The target was an ESAT-6-like protein from Nocardia. Its binding site comprised a largely hydrophobic helical surface, edged by charged residues, and a nearby N-terminal loop rich in aromatic side chains.

Target sequence: MVDYSRDFAFDIDELDQLISRSDGFIGFLADSLDGINNRIATIQQNWHGSAAVAQEDAYREWASGAAAVIDGLTQMYNAAVTARDAYSQAADTNLRMSGG

Starting binder, an 81-residue helical minibinder: SSDAEGRYIAALLVRVLRLVIEFSETGDLDDLRAAIDTLKRAIEAIEERMRRNGGSDDDRRKLEKFRAFLRWMERVLAARS

Nothing was tested at the bench, so all structures and effects on binding are model predictions. Each variant was compared with the parent sequence, the best design up to that point. Substitutions always refer to the binder.

The first variant, L13M/L17F, changed two leucines in helix 1. Their contacts were unknown because the starting binder could not be placed reliably on the target. The pair was predicted to weaken binding. The variant could not be placed either, leaving no structural explanation, and both leucines stayed.

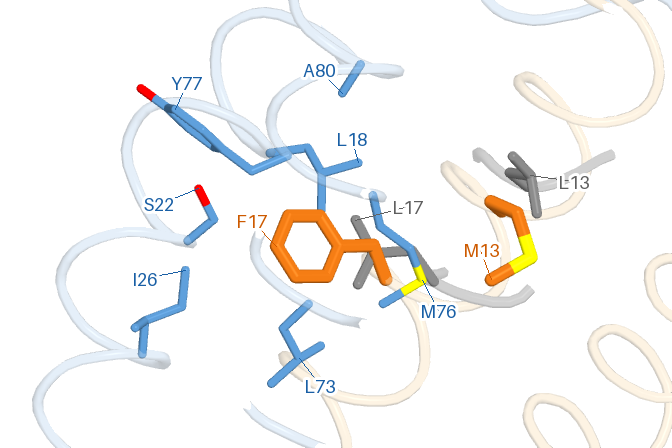
L13M/L17F near target Leu18, Met76 and Tyr77, with old side chains in gray, new ones in orange and target residues in blue. Only one of the repeated predictions is pictured each time, with dashes for its possible hydrogen bonds; the text goes by what most predictions agree on, which may be fewer bonds.

E22D/K65L shortened an acidic side chain in helix 1 and replaced a lysine in helix 3, again with no known contacts for the old residues. It was predicted to improve binding and became the parent sequence. A defined interface emerged, in which Asp22 formed a salt bridge with target Arg21 and Leu65 lay against target Ala68 and Asp71. Charge pairing and nonpolar packing could each have helped, and this variant did not separate them.

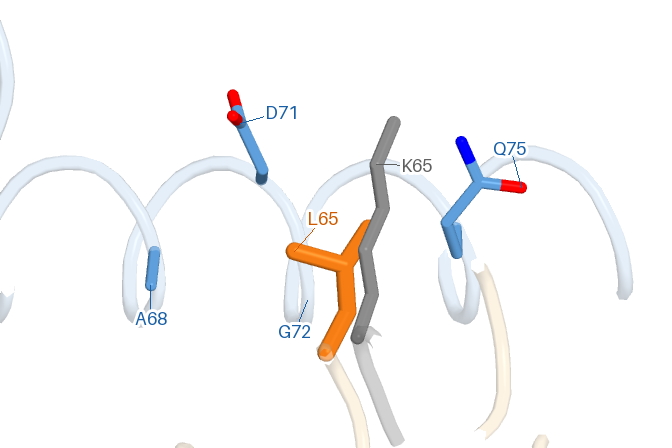
K65L beside target Ala68, Asp71, Gly72 and Gln75.

R15K changed a helix 1 arginine that rested on target Phe8. The substitution was predicted to be neutral and was not kept. Lys15 only grazed target Phe10, suggesting that the arginine's contact with the loop contributed little.

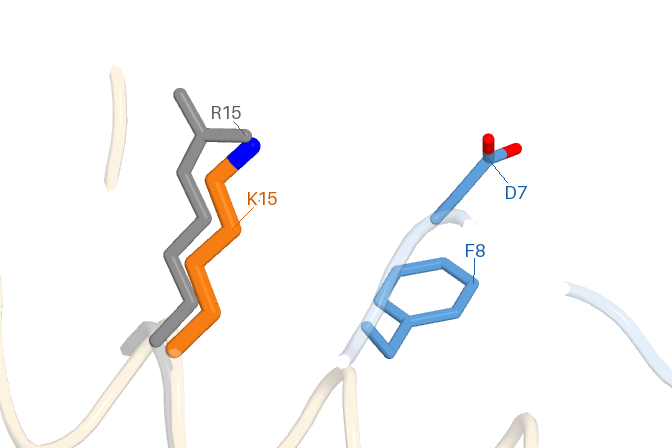
R15K with target Asp7 and Phe8.

V14Y placed an aromatic ring in helix 1 where valine had touched target Ala80. It was predicted to impair binding severely. The binder no longer had a dependable placement, probably because tyrosine was too large for a space where the helices approached closely.

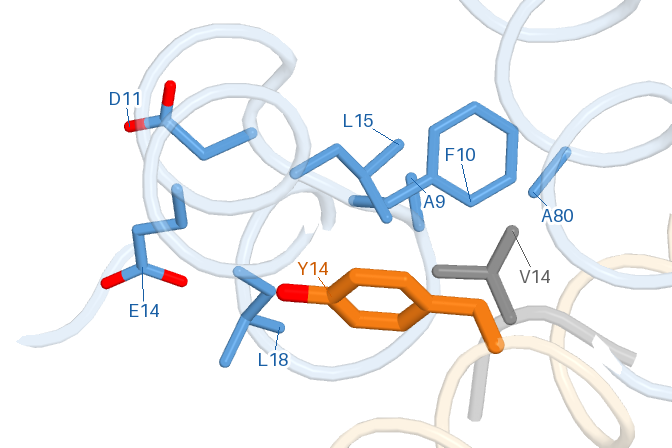
V14Y among target Phe10, Leu15, Leu18 and Ala80.

V14D replaced the same valine, next to target Ala80, with an acid of similar size. This was predicted to be strongly deleterious, and the binding mode again became uncertain. Burying a carboxylate against nonpolar residues is costly, so the position appeared to need both small size and hydrophobicity. Val14 stayed.

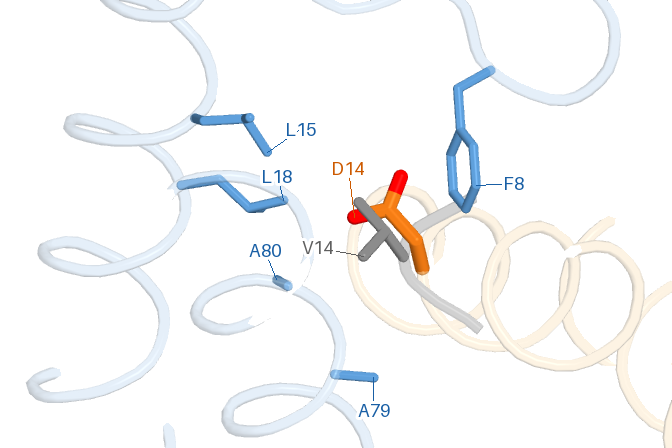
V14D near target Leu15, Leu18, Ala79 and Ala80.

V16T/R18K altered two residues in helix 1. Val16 had touched target Met76, while Arg18 had lain against target Leu18 and formed a salt bridge with target Glu14. The pair was predicted to strengthen binding and was carried forward. Thr16, similar in shape to valine, kept the Met76 contact. Lys18 gave up the salt bridge and lay along target Phe10 and Leu18. Its flexible aliphatic stem may have suited that nonpolar patch, although neither substitution was tried alone.

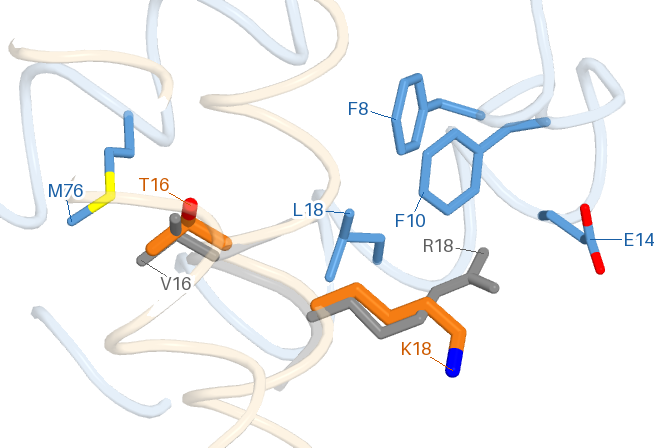
V16T/R18K with target Phe10, Glu14, Leu18 and Met76.

L17Y/K18M changed that lysine, with its contacts to target Phe10 and Leu18, and the neighboring leucine, which sat against target Leu18, Ser22 and Met76. The variant was predicted to weaken binding greatly. No reliable complex was obtained. Tyrosine may have crowded the center of the interface, but the loss of the lysine's charge could also have mattered.

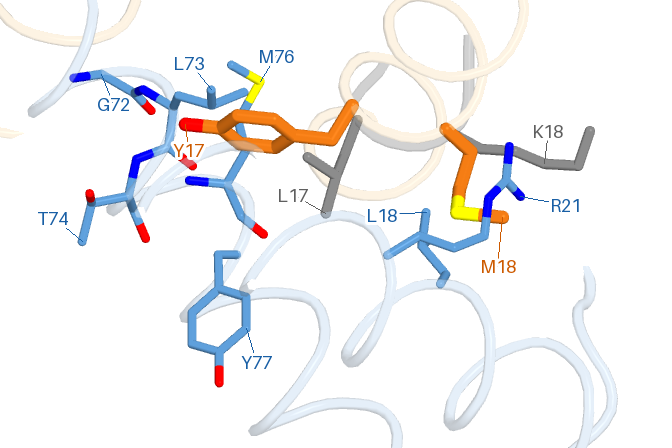
L17Y/K18M laid onto the parent's pose, near target Leu18, Arg21, Met76 and Tyr77.

K18W exchanged only the lysine lying on target Phe10 and Leu18. It was predicted to impair binding sharply. Trp18 kept those contacts and reached target Glu14, while binder Val20 met target Phe25 and binder Ala68 met target Ala68. However, binder Leu17 lost target Ser22, and binder Ile21 lost target Leu18. The rigid indole probably shifted helix 1, so the added contacts may have come at the expense of central packing.

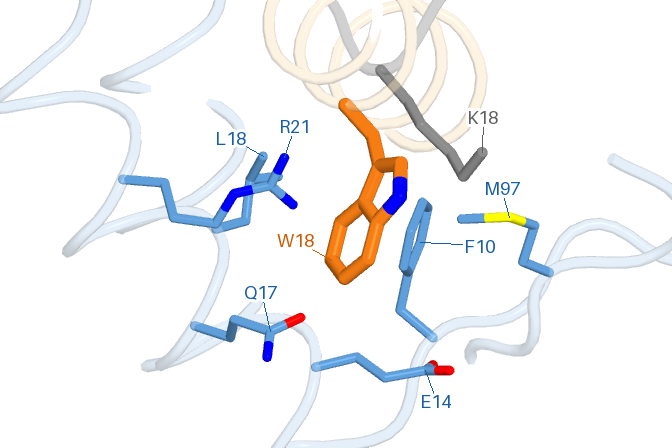
K18W with target Phe10, Glu14, Leu18 and Arg21.

L65K restored the original lysine in helix 3, where leucine had touched target Ala68 and Asp71. The reversion was predicted to be deleterious. Lys65 retained only the Asp71 contact. This isolated a benefit of Leu65, most likely its nonpolar packing against target Ala68.

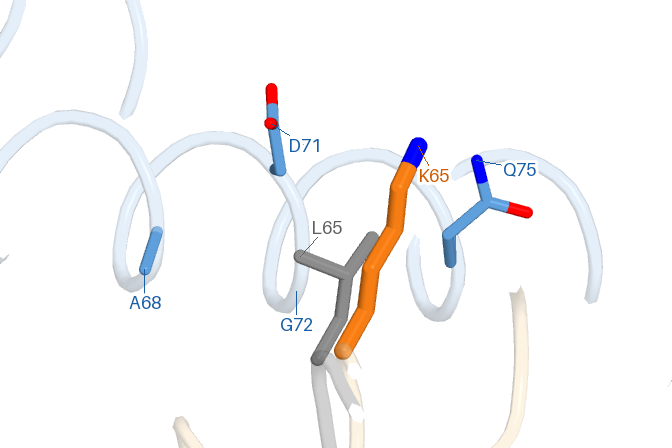
L65K beside target Ala68, Asp71, Gly72 and Gln75.

R41H/L65R combined a change at Arg41 in helix 2, which had no persistent target contact, with another replacement of the leucine on target Ala68 and Asp71. It was predicted to weaken binding. His41 also stayed clear of the target, while Arg65 formed a salt bridge with target Asp71 but missed Ala68. An exposed ion pair apparently did not make up for the lost packing, though His41 may have contributed to the result.

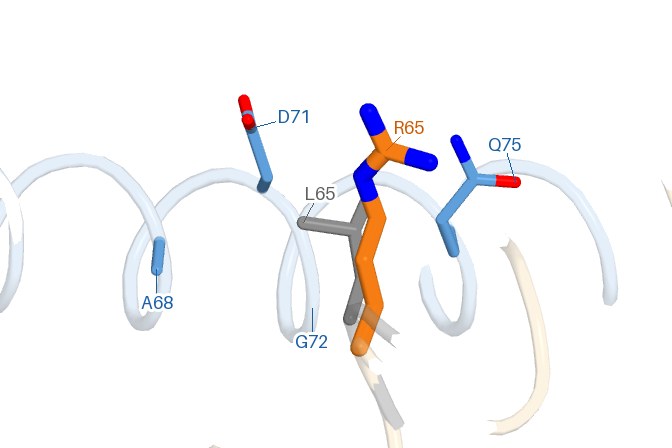
L65R beside target Ala68, Asp71, Gly72 and Gln75.

L17I/F69G involved both contacting helices. Leu17 had rested on target Leu18, Ser22 and Met76, and Phe69 in helix 3 on target Val69, Leu73 and Met76. The combination was predicted to be highly deleterious, and the binder's position could no longer be established. Glycine could have left a cavity and destabilized helix 3, or the branching of isoleucine could have fitted poorly in helix 1.

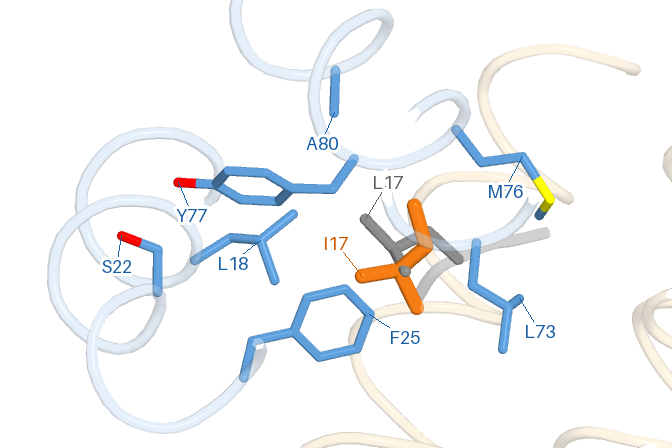
L17I among target Leu18, Ser22, Leu73, Met76 and Tyr77.

L65M put an unbranched hydrophobic residue in place of the leucine touching target Ala68 and Asp71. It was predicted to impair binding. Met65 lay against target Asp71 and Gln75, and binder Ile21 lost its contact with target Leu18. Like lysine and arginine, methionine missed target Ala68, suggesting that leucine's branched shape mattered as well as its hydrophobicity.

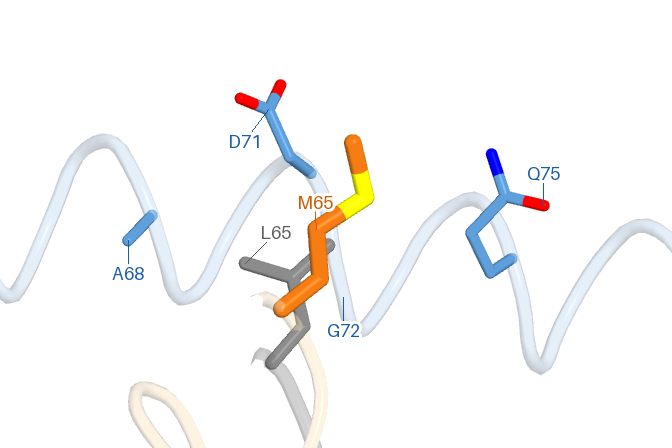
L65M beside target Ala68, Asp71, Gly72 and Gln75.

F69V reduced the size of the helix 3 residue that contacted target Val69, Leu73 and Met76. It was predicted to be beneficial and gave a new parent sequence. The valine touched target Val69, Gly72 and Met76. Elsewhere, binder Leu17, Leu39 and Leu65 gained target Tyr77, Met76 and Gly72, respectively, while binder Leu13 lost target Ala79 and binder Ile21 lost target Leu18. Because glycine has no side chain, the target surface at Gly72 allows a close approach. Valine probably let the helices settle together while preserving nonpolar packing that a binder glycine could not supply.

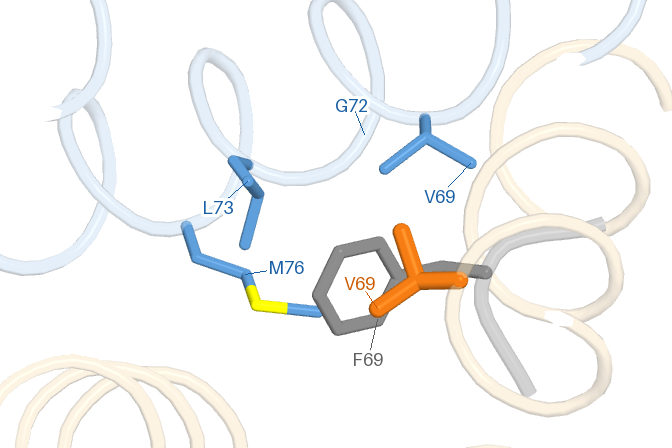
F69V with target Val69, Gly72, Leu73 and Met76.

R15K/I21V changed the arginine on target Phe8 and a helix 1 isoleucine lying against target Arg21, Ser22 and Phe25. It was predicted to leave binding essentially unchanged and was not adopted. Lys15 again only brushed target Phe10, and Val21 kept the isoleucine's partners. Binder Val20 and Trp72 picked up target Phe25 and Leu29, respectively, with no evident net gain.

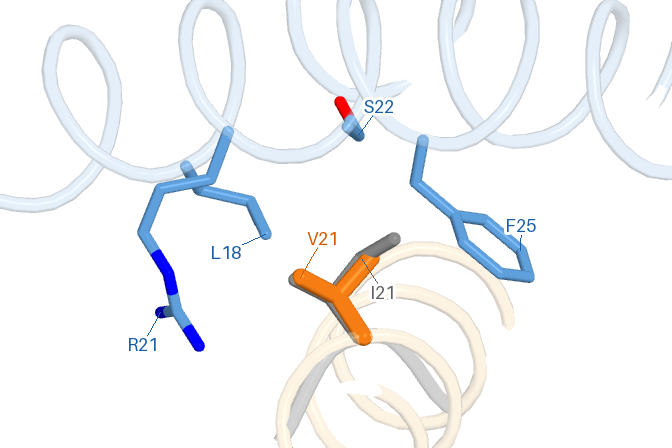
I21V with target Leu18, Arg21, Ser22 and Phe25.

E5A/R51A removed two charges. Glu5 in helix 1 had made only glancing contact with target Tyr4, and Arg51 in helix 2 had no lasting contact. The pair was predicted to be neutral, and the parent sequence stood. The alanines behaved like the residues they replaced, consistent with both positions lying outside the main interface.

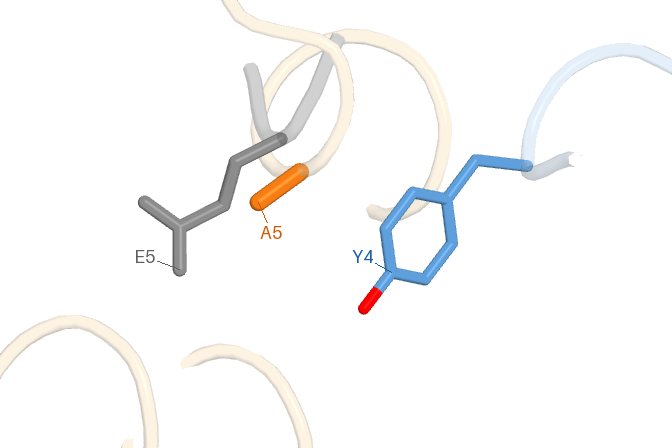
E5A near target Tyr4.

R7A/I21V paired a change at Arg7 in helix 1, which did not steadily engage the target, with the shortening of Ile21 beside target Arg21, Ser22 and Phe25. It was predicted neither to strengthen nor to weaken binding appreciably, and was not kept. Ala7 stayed off the target, Val21 preserved the existing contacts, and binder Val20 and Trp72 again reached target Phe25 and Leu29. Either branched side chain seemed adequate at position 21.

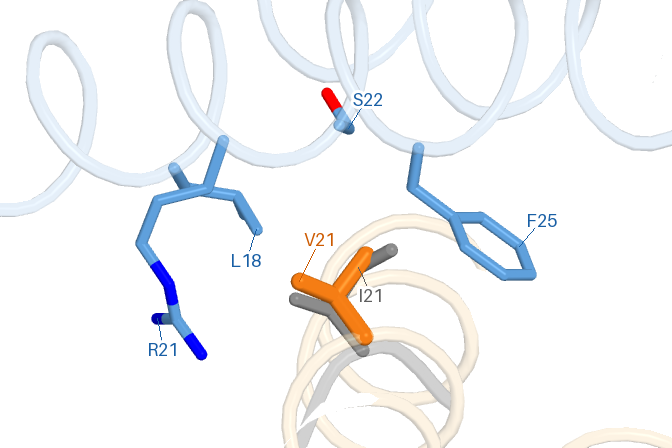
I21V with target Leu18, Arg21, Ser22 and Phe25.

The best design overall carried V16T/R18K/E22D/K65L/F69V. It was predicted to bind far better than the starting sequence, with a confidently modelled interface.

Final binder: SSDAEGRYIAALLVRTLKLVIDFSETGDLDDLRAAIDTLKRAIEAIEERMRRNGGSDDDRRKLELFRAVLRWMERVLAARS

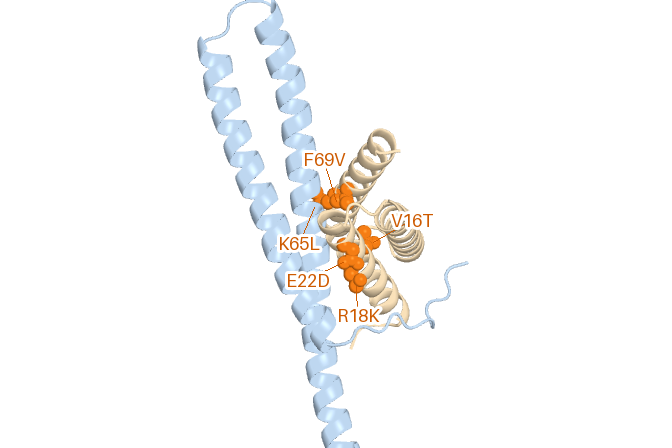
The final complex, with the target in pale blue, the binder in pale orange and side chains that differ from the start as orange spheres.

Overall, the predictions favored compact, mostly nonpolar side chains along binder helices 1 and 3. In helix 1, they favored a small hydrophobic residue at position 14, against target Phe10, Ala79 and Ala80. Leucine was retained at 17, against target Leu18, Ser22, Met76 and Tyr77, although its replacements were only tried in pairs. Thr16 on target Met76 and a flexible Lys18 on target Leu18 were favored together, and position 21 accepted isoleucine or valine near target Phe25. In helix 3, leucine at 65 and valine at 69 best suited the shallow surface around target Ala68, Gly72 and Met76.

Around this core, binder Asp22 and Glu25 paired with target Arg21, binder Arg61 paired with target Asp71, and binder Tyr8, Ala11 and Leu12 covered target Phe8, though none of these contacts was tested in isolation. Binder positions 5, 7, 15 and 51 tolerated the substitutions tried. The predictions disfavored tyrosine or aspartate at 14, tryptophan at 18, long unbranched or charged side chains at 65, and the combination of isoleucine at 17 with glycine at 69. Close fit appeared to matter more than extra bulk or an added salt bridge.